User: This site centres on a tryptophan in a loop, with a run of acidic residues just before it in the sequence. The binder is a nanobody.

Target, a virion structural protein: MNLATFQDAFNLLCGKLIGEGIHRKVFECRVRSDLVVKVEPEEDWRYFANVLEMRFWNDHEHYKKVADWLAPCEYLSPDGRILLQRRAAPITDRSMLPEQVPAFLSDLKPENFGLLDGRLVCLDYAMTIPNPATRLKKADWC

Starting nanobody, the first template: QVQLVESGGGLVQAGGSLRLSCAASGSTISDYVVGWYRQAPGKQRELVAAISSTGRTGYADSVKGRFTLSRDNAKNTVYLQMNSLKPEDTAVYYCNVFNKPDYWGQGTQVTVSS

The two are predicted to dock like this:
């Protein structure tokens, strides 16, 4: 299928709105229930969220000490506005949160994490520093 | 397969300007997200400016208002106009075509003296 415009891709991919932040809206994916669709506004890239998130995934996807803590990214549109990422179940109980995390995870808000295939994964890692430290440290969850 | 050649770097005094070029061969650069990254010694690489396939641009806060990204599709080239340069802009600047696998240039040195 040739998705010639943003509007065509949006109409095909985006289902129910399930999250909204300063940088992106997050939707269920209509064609793959195991994905979410992250959509950036039309204006300039204040934080490059989709590009940086896909960059970080691509750089580390084969490095298990990093990748096992991330919700995988699968697609970035050529206009950069649409990112497809594996969907994780929400954290509903603080007892689900581990006592230790890799040092590269510095923004420990439970809403930024989910459960995917029995692992706790970070859902929003666009602002993570490019050279991640993997030593485990005590997790100070917000 | 895409090959990228950066040019336009050099030594400039603070307050000066430089224009970086990223010329592509082997594929049409306008089909991709193209980014300018920079890395100073002892620091992590950072994305400073990007342009999408539809011409949408974005800038890091540290360069917004001073750097302007543009594209010349006829020359298959992306430019980074850098004005009001500061010593903290000193870095190797890399052009990146975002793909899988992605493509990187060899980098061009920018040195801003006080």

How does the template hold that tryptophan?

Reply: With its second loop, mostly. The tryptophan is the target's W45. The binder's V33 (CDR1) and A50, S52 and R56 (CDR2) pack against it, and T57 pairs with it backbone to backbone. R56 also forms a salt bridge with the target's E40. Nearby, S53 hydrogen-bonds to P78 and D79. In CDR3, F98 packs on M54, R55 and L76, while K100 pairs with E61 and D102 with R55. Binder numbers simply count along the chain shown. Every structure here is a model, and every effect on binding is a computed prediction, not a measurement.

User: Take Y32L, in CDR1. Y32 only grazes the target's P78. Determine whether binding rises after this change.

Reply: No, predicted binding falls, and by a large margin, so the template stays. L32 grazes P78 just as Y32 did. The modelled losses are next door: V33 and A50 no longer pack on W45, and S53 drops its bond to D79. F98 gains packing on V51. Position 32 may matter more for supporting its neighbours than for its own contact.

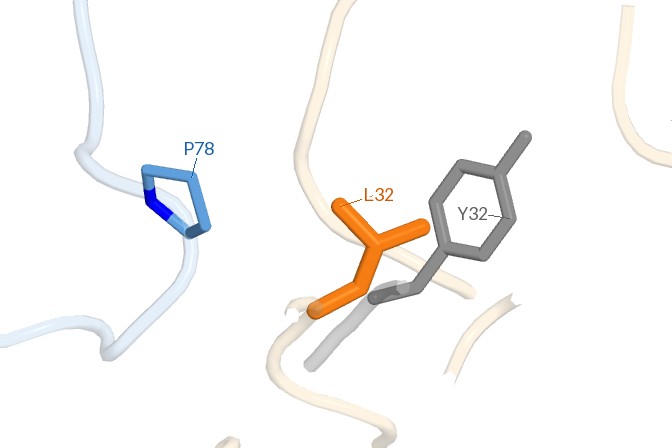
Y32L beside the target's P78, with the old side chain in gray, the new one in orange and the target in blue. These views use one predicted model apiece and draw its polar contacts as dashes; the discussion ignores those that don't recur across predictions.

User: S53 sits in CDR2, hydrogen-bonded to the backbone of P78 and D79 and packed on P78. How does S53E change affinity for the target?

Reply: It probably lowers it, with a large predicted drop, and the template is kept. The model can't place E53 with confidence, so there are no new contacts to read. A likely reason is charge: glutamate brings a negative side chain close to the target's D79, where serine was small and neutral.

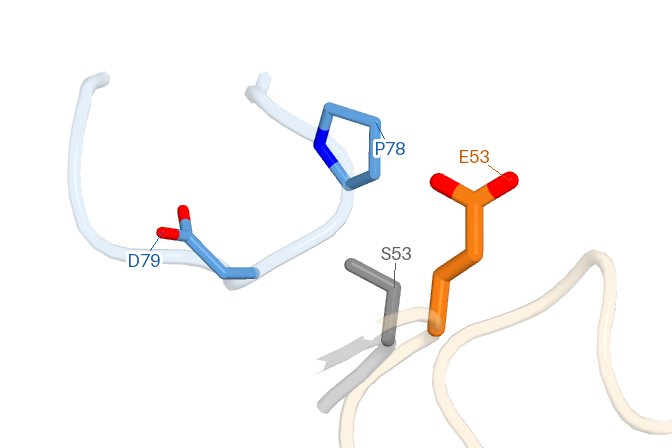
S53E near the target's P78 and D79.

User: D102, in CDR3, makes a salt bridge with the target's R55. Does the D102E candidate gain or lose affinity relative to the template?

Reply: It is predicted to lose affinity, heavily, so D102 remains. E102 has no steady contact with the target, and the salt bridge is gone. F98 also stops packing on M54, and S53 loses its bond to D79. The charge is unchanged, so the extra length of glutamate is the probable problem.

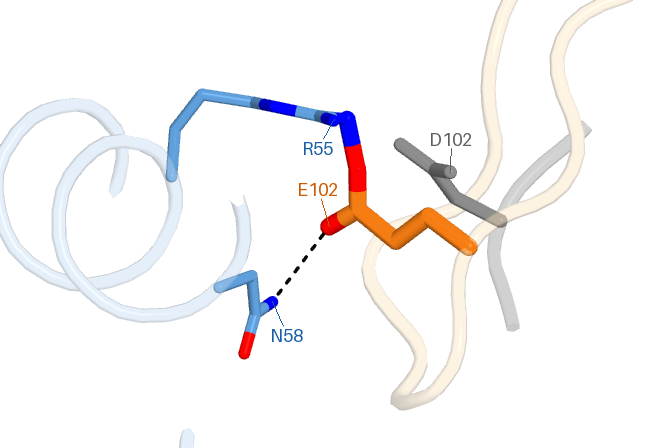
D102E near the target's R55 and N58.

User: Now R56M, in CDR2. R56 pairs with E40, packs on E42, E43, W45 and R81, and hydrogen-bonds to the backbone of E43 and D79. Determine whether binding rises.

Reply: No, it falls far in the prediction, and R56 stays in the template. M56 has no reliable modelled position. Methionine can still pack, but it has no charge to offer this acidic stretch, which probably accounts for much of the loss.

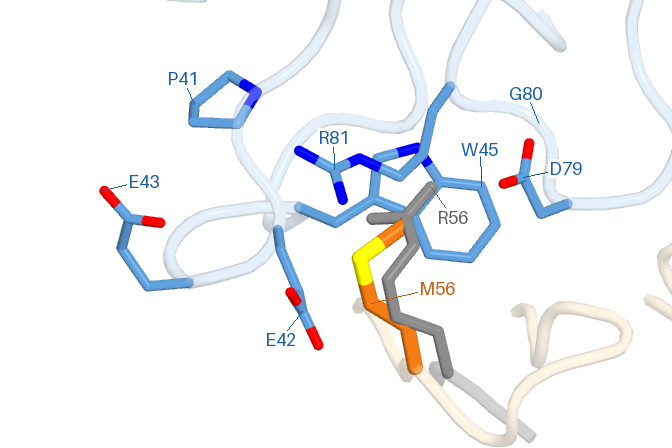
R56M among the target's P41, E42, E43, W45, D79, G80 and R81.

User: F98, in CDR3, packs on the target's M54, R55 and L76. How does F98W change affinity?

Reply: It probably lowers it, again by a lot, and the template doesn't change. W98 packs on the same residues as F98 did, so its own contacts don't explain the result. Elsewhere, S53 loses its bond to D79 and R56 its bond to E43. The larger ring may be disturbing the fit around it, but that is only an inference.

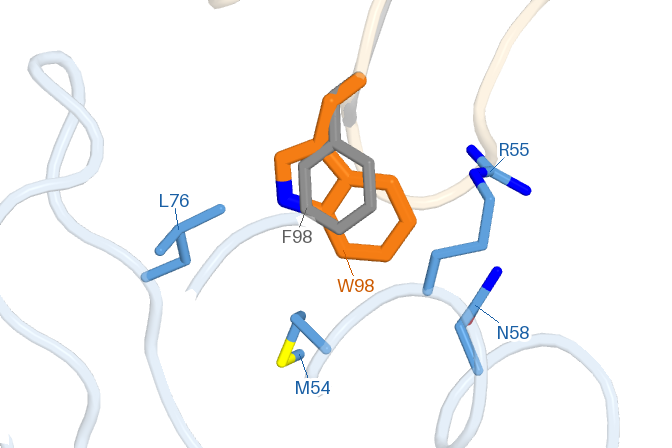
F98W over the target's M54, R55, N58 and L76.

User: Two CDR2 changes together: I51V and S52A. I51 only brushes W45, while S52 packs on W45 and D79. Does this candidate gain or lose affinity against the template?

Reply: It is predicted to gain affinity, and it becomes the new template. The binder's V51 still brushes W45, and A52 still packs on W45 and D79. Around them, Y59 now pairs with W45 backbone to backbone, and D61 forms a salt bridge with the target's R46. V33 loses its packing on W45, Q44 its packing on N131, and S53 its bond to D79. The new salt bridge may help, but the pair can't be split into separate credits.

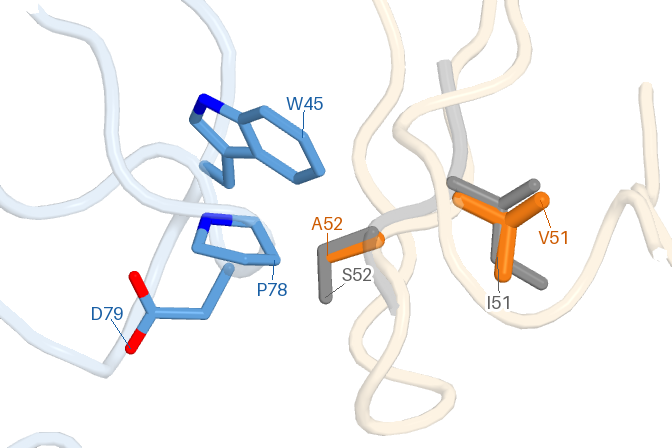
I51V and S52A facing the target's W45, P78 and D79.

User: In that template, V33 of CDR1 lightly touches W45, V51, P78, D79 and G80 of the target. Determine whether binding rises after V33I.

Reply: Yes, predicted binding rises, and I33 is carried forward in the template. I33 packs firmly on the target's V51 and P78. T54 also comes to pack on D79, while S53 no longer packs on P78. Isoleucine is slightly larger than valine and just as nonpolar, so it probably covers this greasy patch better.

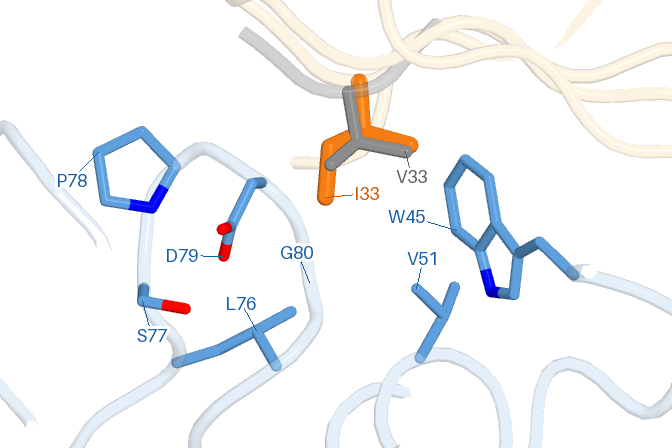
V33I against the target's W45, V51, L76, S77, P78, D79 and G80.

User: Next, R56K with Y59F, both in CDR2. R56 now hydrogen-bonds to the backbone of P41 and D79 and packs on W45 and R81, despite sharing R81's charge. Y59 has its backbone pairing with W45. How does the pair change affinity?

Reply: It probably lowers it, a plain loss rather than a severe one, and the template stands. K56 keeps W45 but bonds to the backbone of E42 instead of P41 and D79. F59 only brushes R46 and F48, and the pairing with W45 disappears. K64 also loses its salt bridge with D44. I33 and Q44 pick up some contacts, evidently not enough. Which change costs more is unclear.

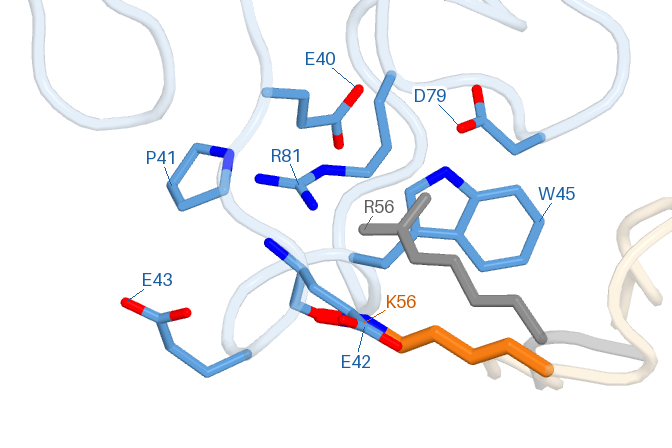
R56K among the target's E40, P41, E42, E43, W45, D79 and R81.

User: I33W in CDR1 comes with G58S in CDR2. I33 packs on the target's V51 and P78, and G58 barely meets W45 and F48. Gain or loss relative to the template?

Reply: A loss, and a large one in the prediction, so neither change is kept. Neither new residue can be placed confidently. Tryptophan is much bulkier than isoleucine and may not fit, though G58S could share the blame.

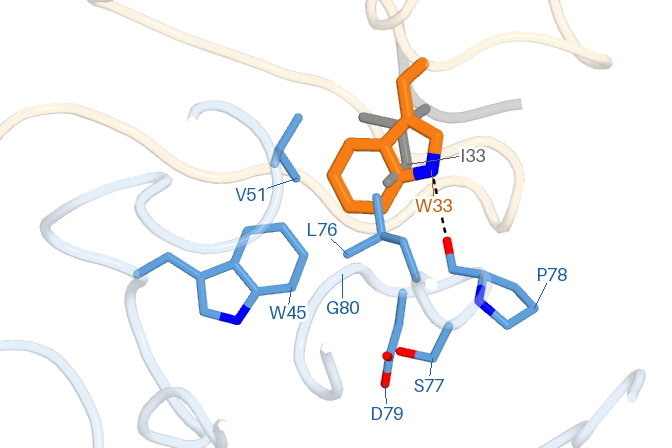
I33W near the target's W45, V51, L76, S77, P78, D79 and G80.

User: T57A, in CDR2, with N99T, in CDR3. T57 grazes W45 and N99 grazes the target's N58. Determine whether binding rises.

Reply: No, it stays about flat in the prediction, and the template is retained. A57 still grazes W45, and T99 has no steady contact. R56 regains its salt bridge with E40, and N96 bonds to R55. Against that, I33 loses packing on V51, T54 loses D79, and S53 loses its bond to P78. Gains and losses may roughly cancel.

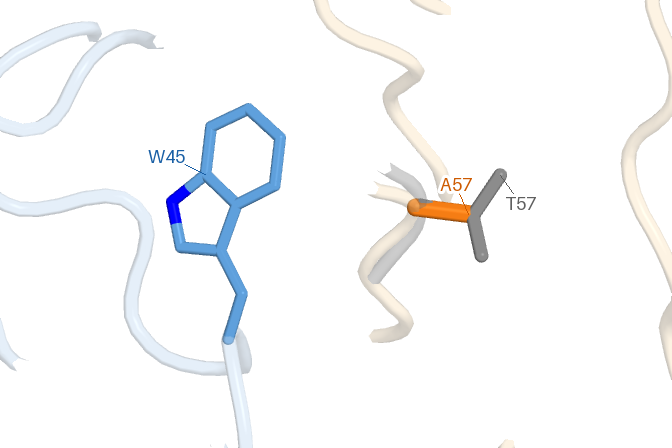
T57A beside the target's W45.

User: I33M and R56K together. I33 packs on V51 and P78, and R56 holds P41, D79, W45 and R81 as before. How does this pair change affinity?

Reply: It probably lowers it, with a large predicted fall, and the template is unchanged. Neither M33 nor K56 gets a trustworthy position, so the contacts can't say why, or which change does the harm.

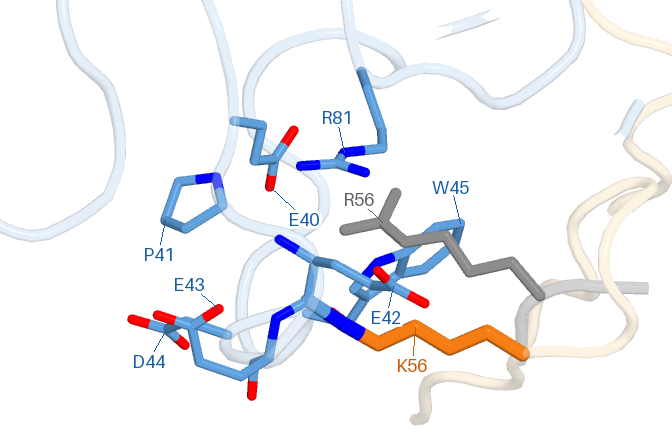
R56K near the target's E40, P41, E42, E43, D44, W45 and R81.

User: S53 again, this time S53V. In the current template its side chain hydrogen-bonds to the backbone of P78. Does the candidate gain or lose affinity?

Reply: Neither, by prediction: it ranks about level, so the template keeps S53. V53 packs on P78 and pairs with it backbone to backbone, and I33 adds packing on L76. Nonpolar packing seems to make up for the lost polar side chain. With S53E in mind, this position appears to tolerate a modest nonpolar group better than a negative charge.

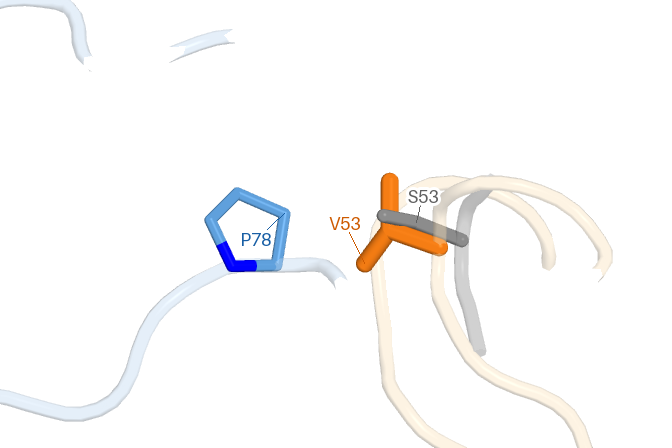
S53V against the target's P78.

User: Determine whether binding rises after F98L. F98 still packs on the target's M54, R55 and L76.

Reply: No, it falls in the prediction, clearly though not drastically, and F98 stays. L98 packs on V51 instead and gives up all of F98's earlier partners. K100 also loses N58 and its salt bridge with E61, while N96 and V97 gain bonds to R55. Leucine is smaller and lacks the flat aromatic ring, which probably leaves this patch less well covered.

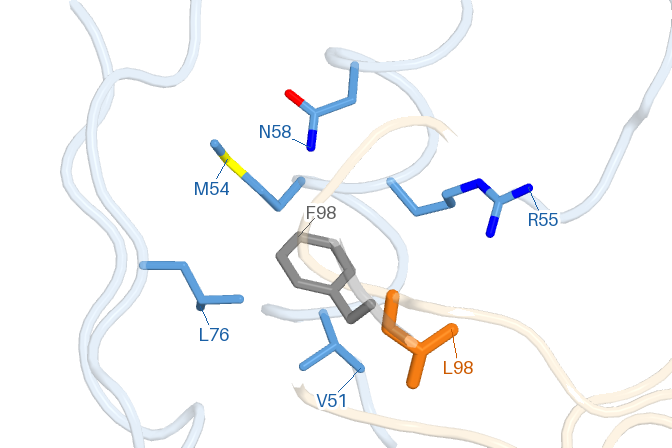
F98L over the target's V51, M54, R55, N58 and L76.

User: G58R and Y59I, neighbours in CDR2. G58 barely touches W45 and F48, and Y59 pairs with W45 through its backbone. How do they change affinity?

Reply: Together they probably lower it, by a large predicted margin, and the template holds. R58 does reach the target, packing on R46, Y47 and F48 and bonding to the backbone of R46. I59 has no steady contact, and the pairing with W45 is lost, as is A50's packing there. Setting one arginine against another may be costly, but the two changes can't be separated.

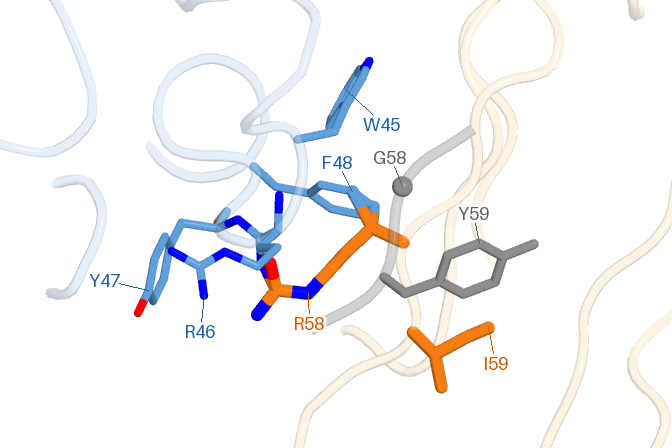
G58R and Y59I near the target's W45, R46, Y47 and F48.

User: R56K with F98L. R56 holds P41, D79, W45 and R81, and F98 packs on M54, R55 and L76. Gain or loss against the template?

Reply: A predicted loss, and a large one, so the template remains. K56 forms a salt bridge with E42 and packs on W45, but no longer bonds to P41 or D79. L98 barely meets L52, and K100 again loses E61. F98L alone had a milder predicted cost, so R56K probably adds to the harm here.

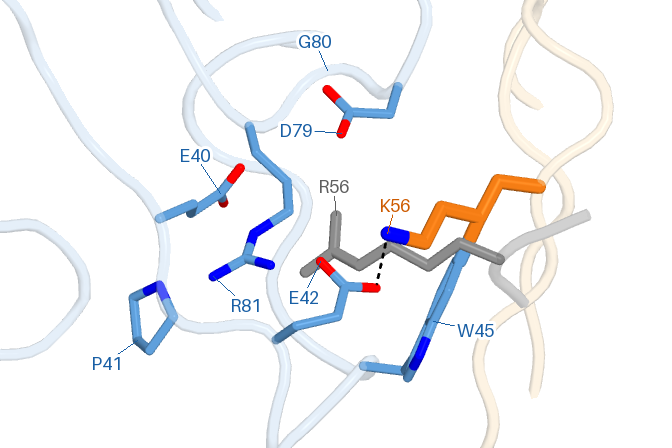
R56K near the target's E40, P41, E42, W45, D79, G80 and R81.

User: Which design stands as the best, and how does it differ from the start?

Reply: The template carrying V33I, I51V and S52A, predicted to bind far better than the starting design.

Best design: QVQLVESGGGLVQAGGSLRLSCAASGSTISDYIVGWYRQAPGKQRELVAAVASTGRTGYADSVKGRFTLSRDNAKNTVYLQMNSLKPEDTAVYYCNVFNKPDYWGQGTQVTVSS

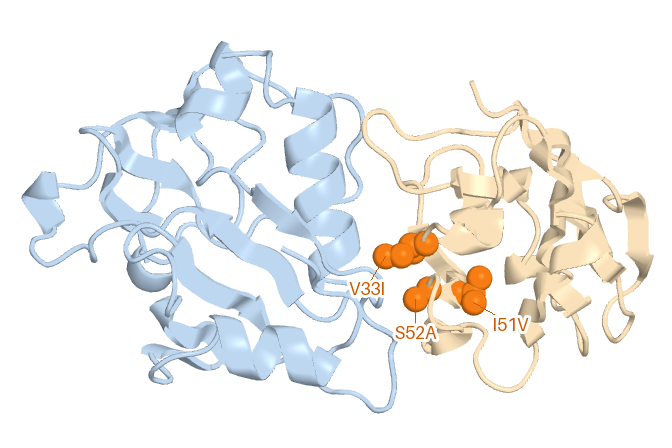
The whole complex, target in pale blue and binder in pale orange, with the changed side chains V33I, I51V and S52A as orange spheres.

User: So what does this target want from a binder?

Reply: The predictions favor a snug second loop around W45, with small residues at 50 and 52 and the backbone pairing at 59 intact. Position 56 favors arginine: methionine fares badly, and lysine appears only in losing pairs, so its own cost is likely but not isolated. Position 33 wants a mid-sized nonpolar side chain. Isoleucine beats valine, while tryptophan and methionine fail only in company with other changes. Position 53 accepts serine or valine but not glutamate, so avoid negative charge beside D79. In CDR3, keep phenylalanine at 98, since both the larger tryptophan and the smaller leucine are predicted to be worse, and keep aspartate at 102 to pair with R55. K100 suits E61, though it is never varied. Leave Y32 alone despite its slight contact, and be wary of arginine at 58, close to the target's R46.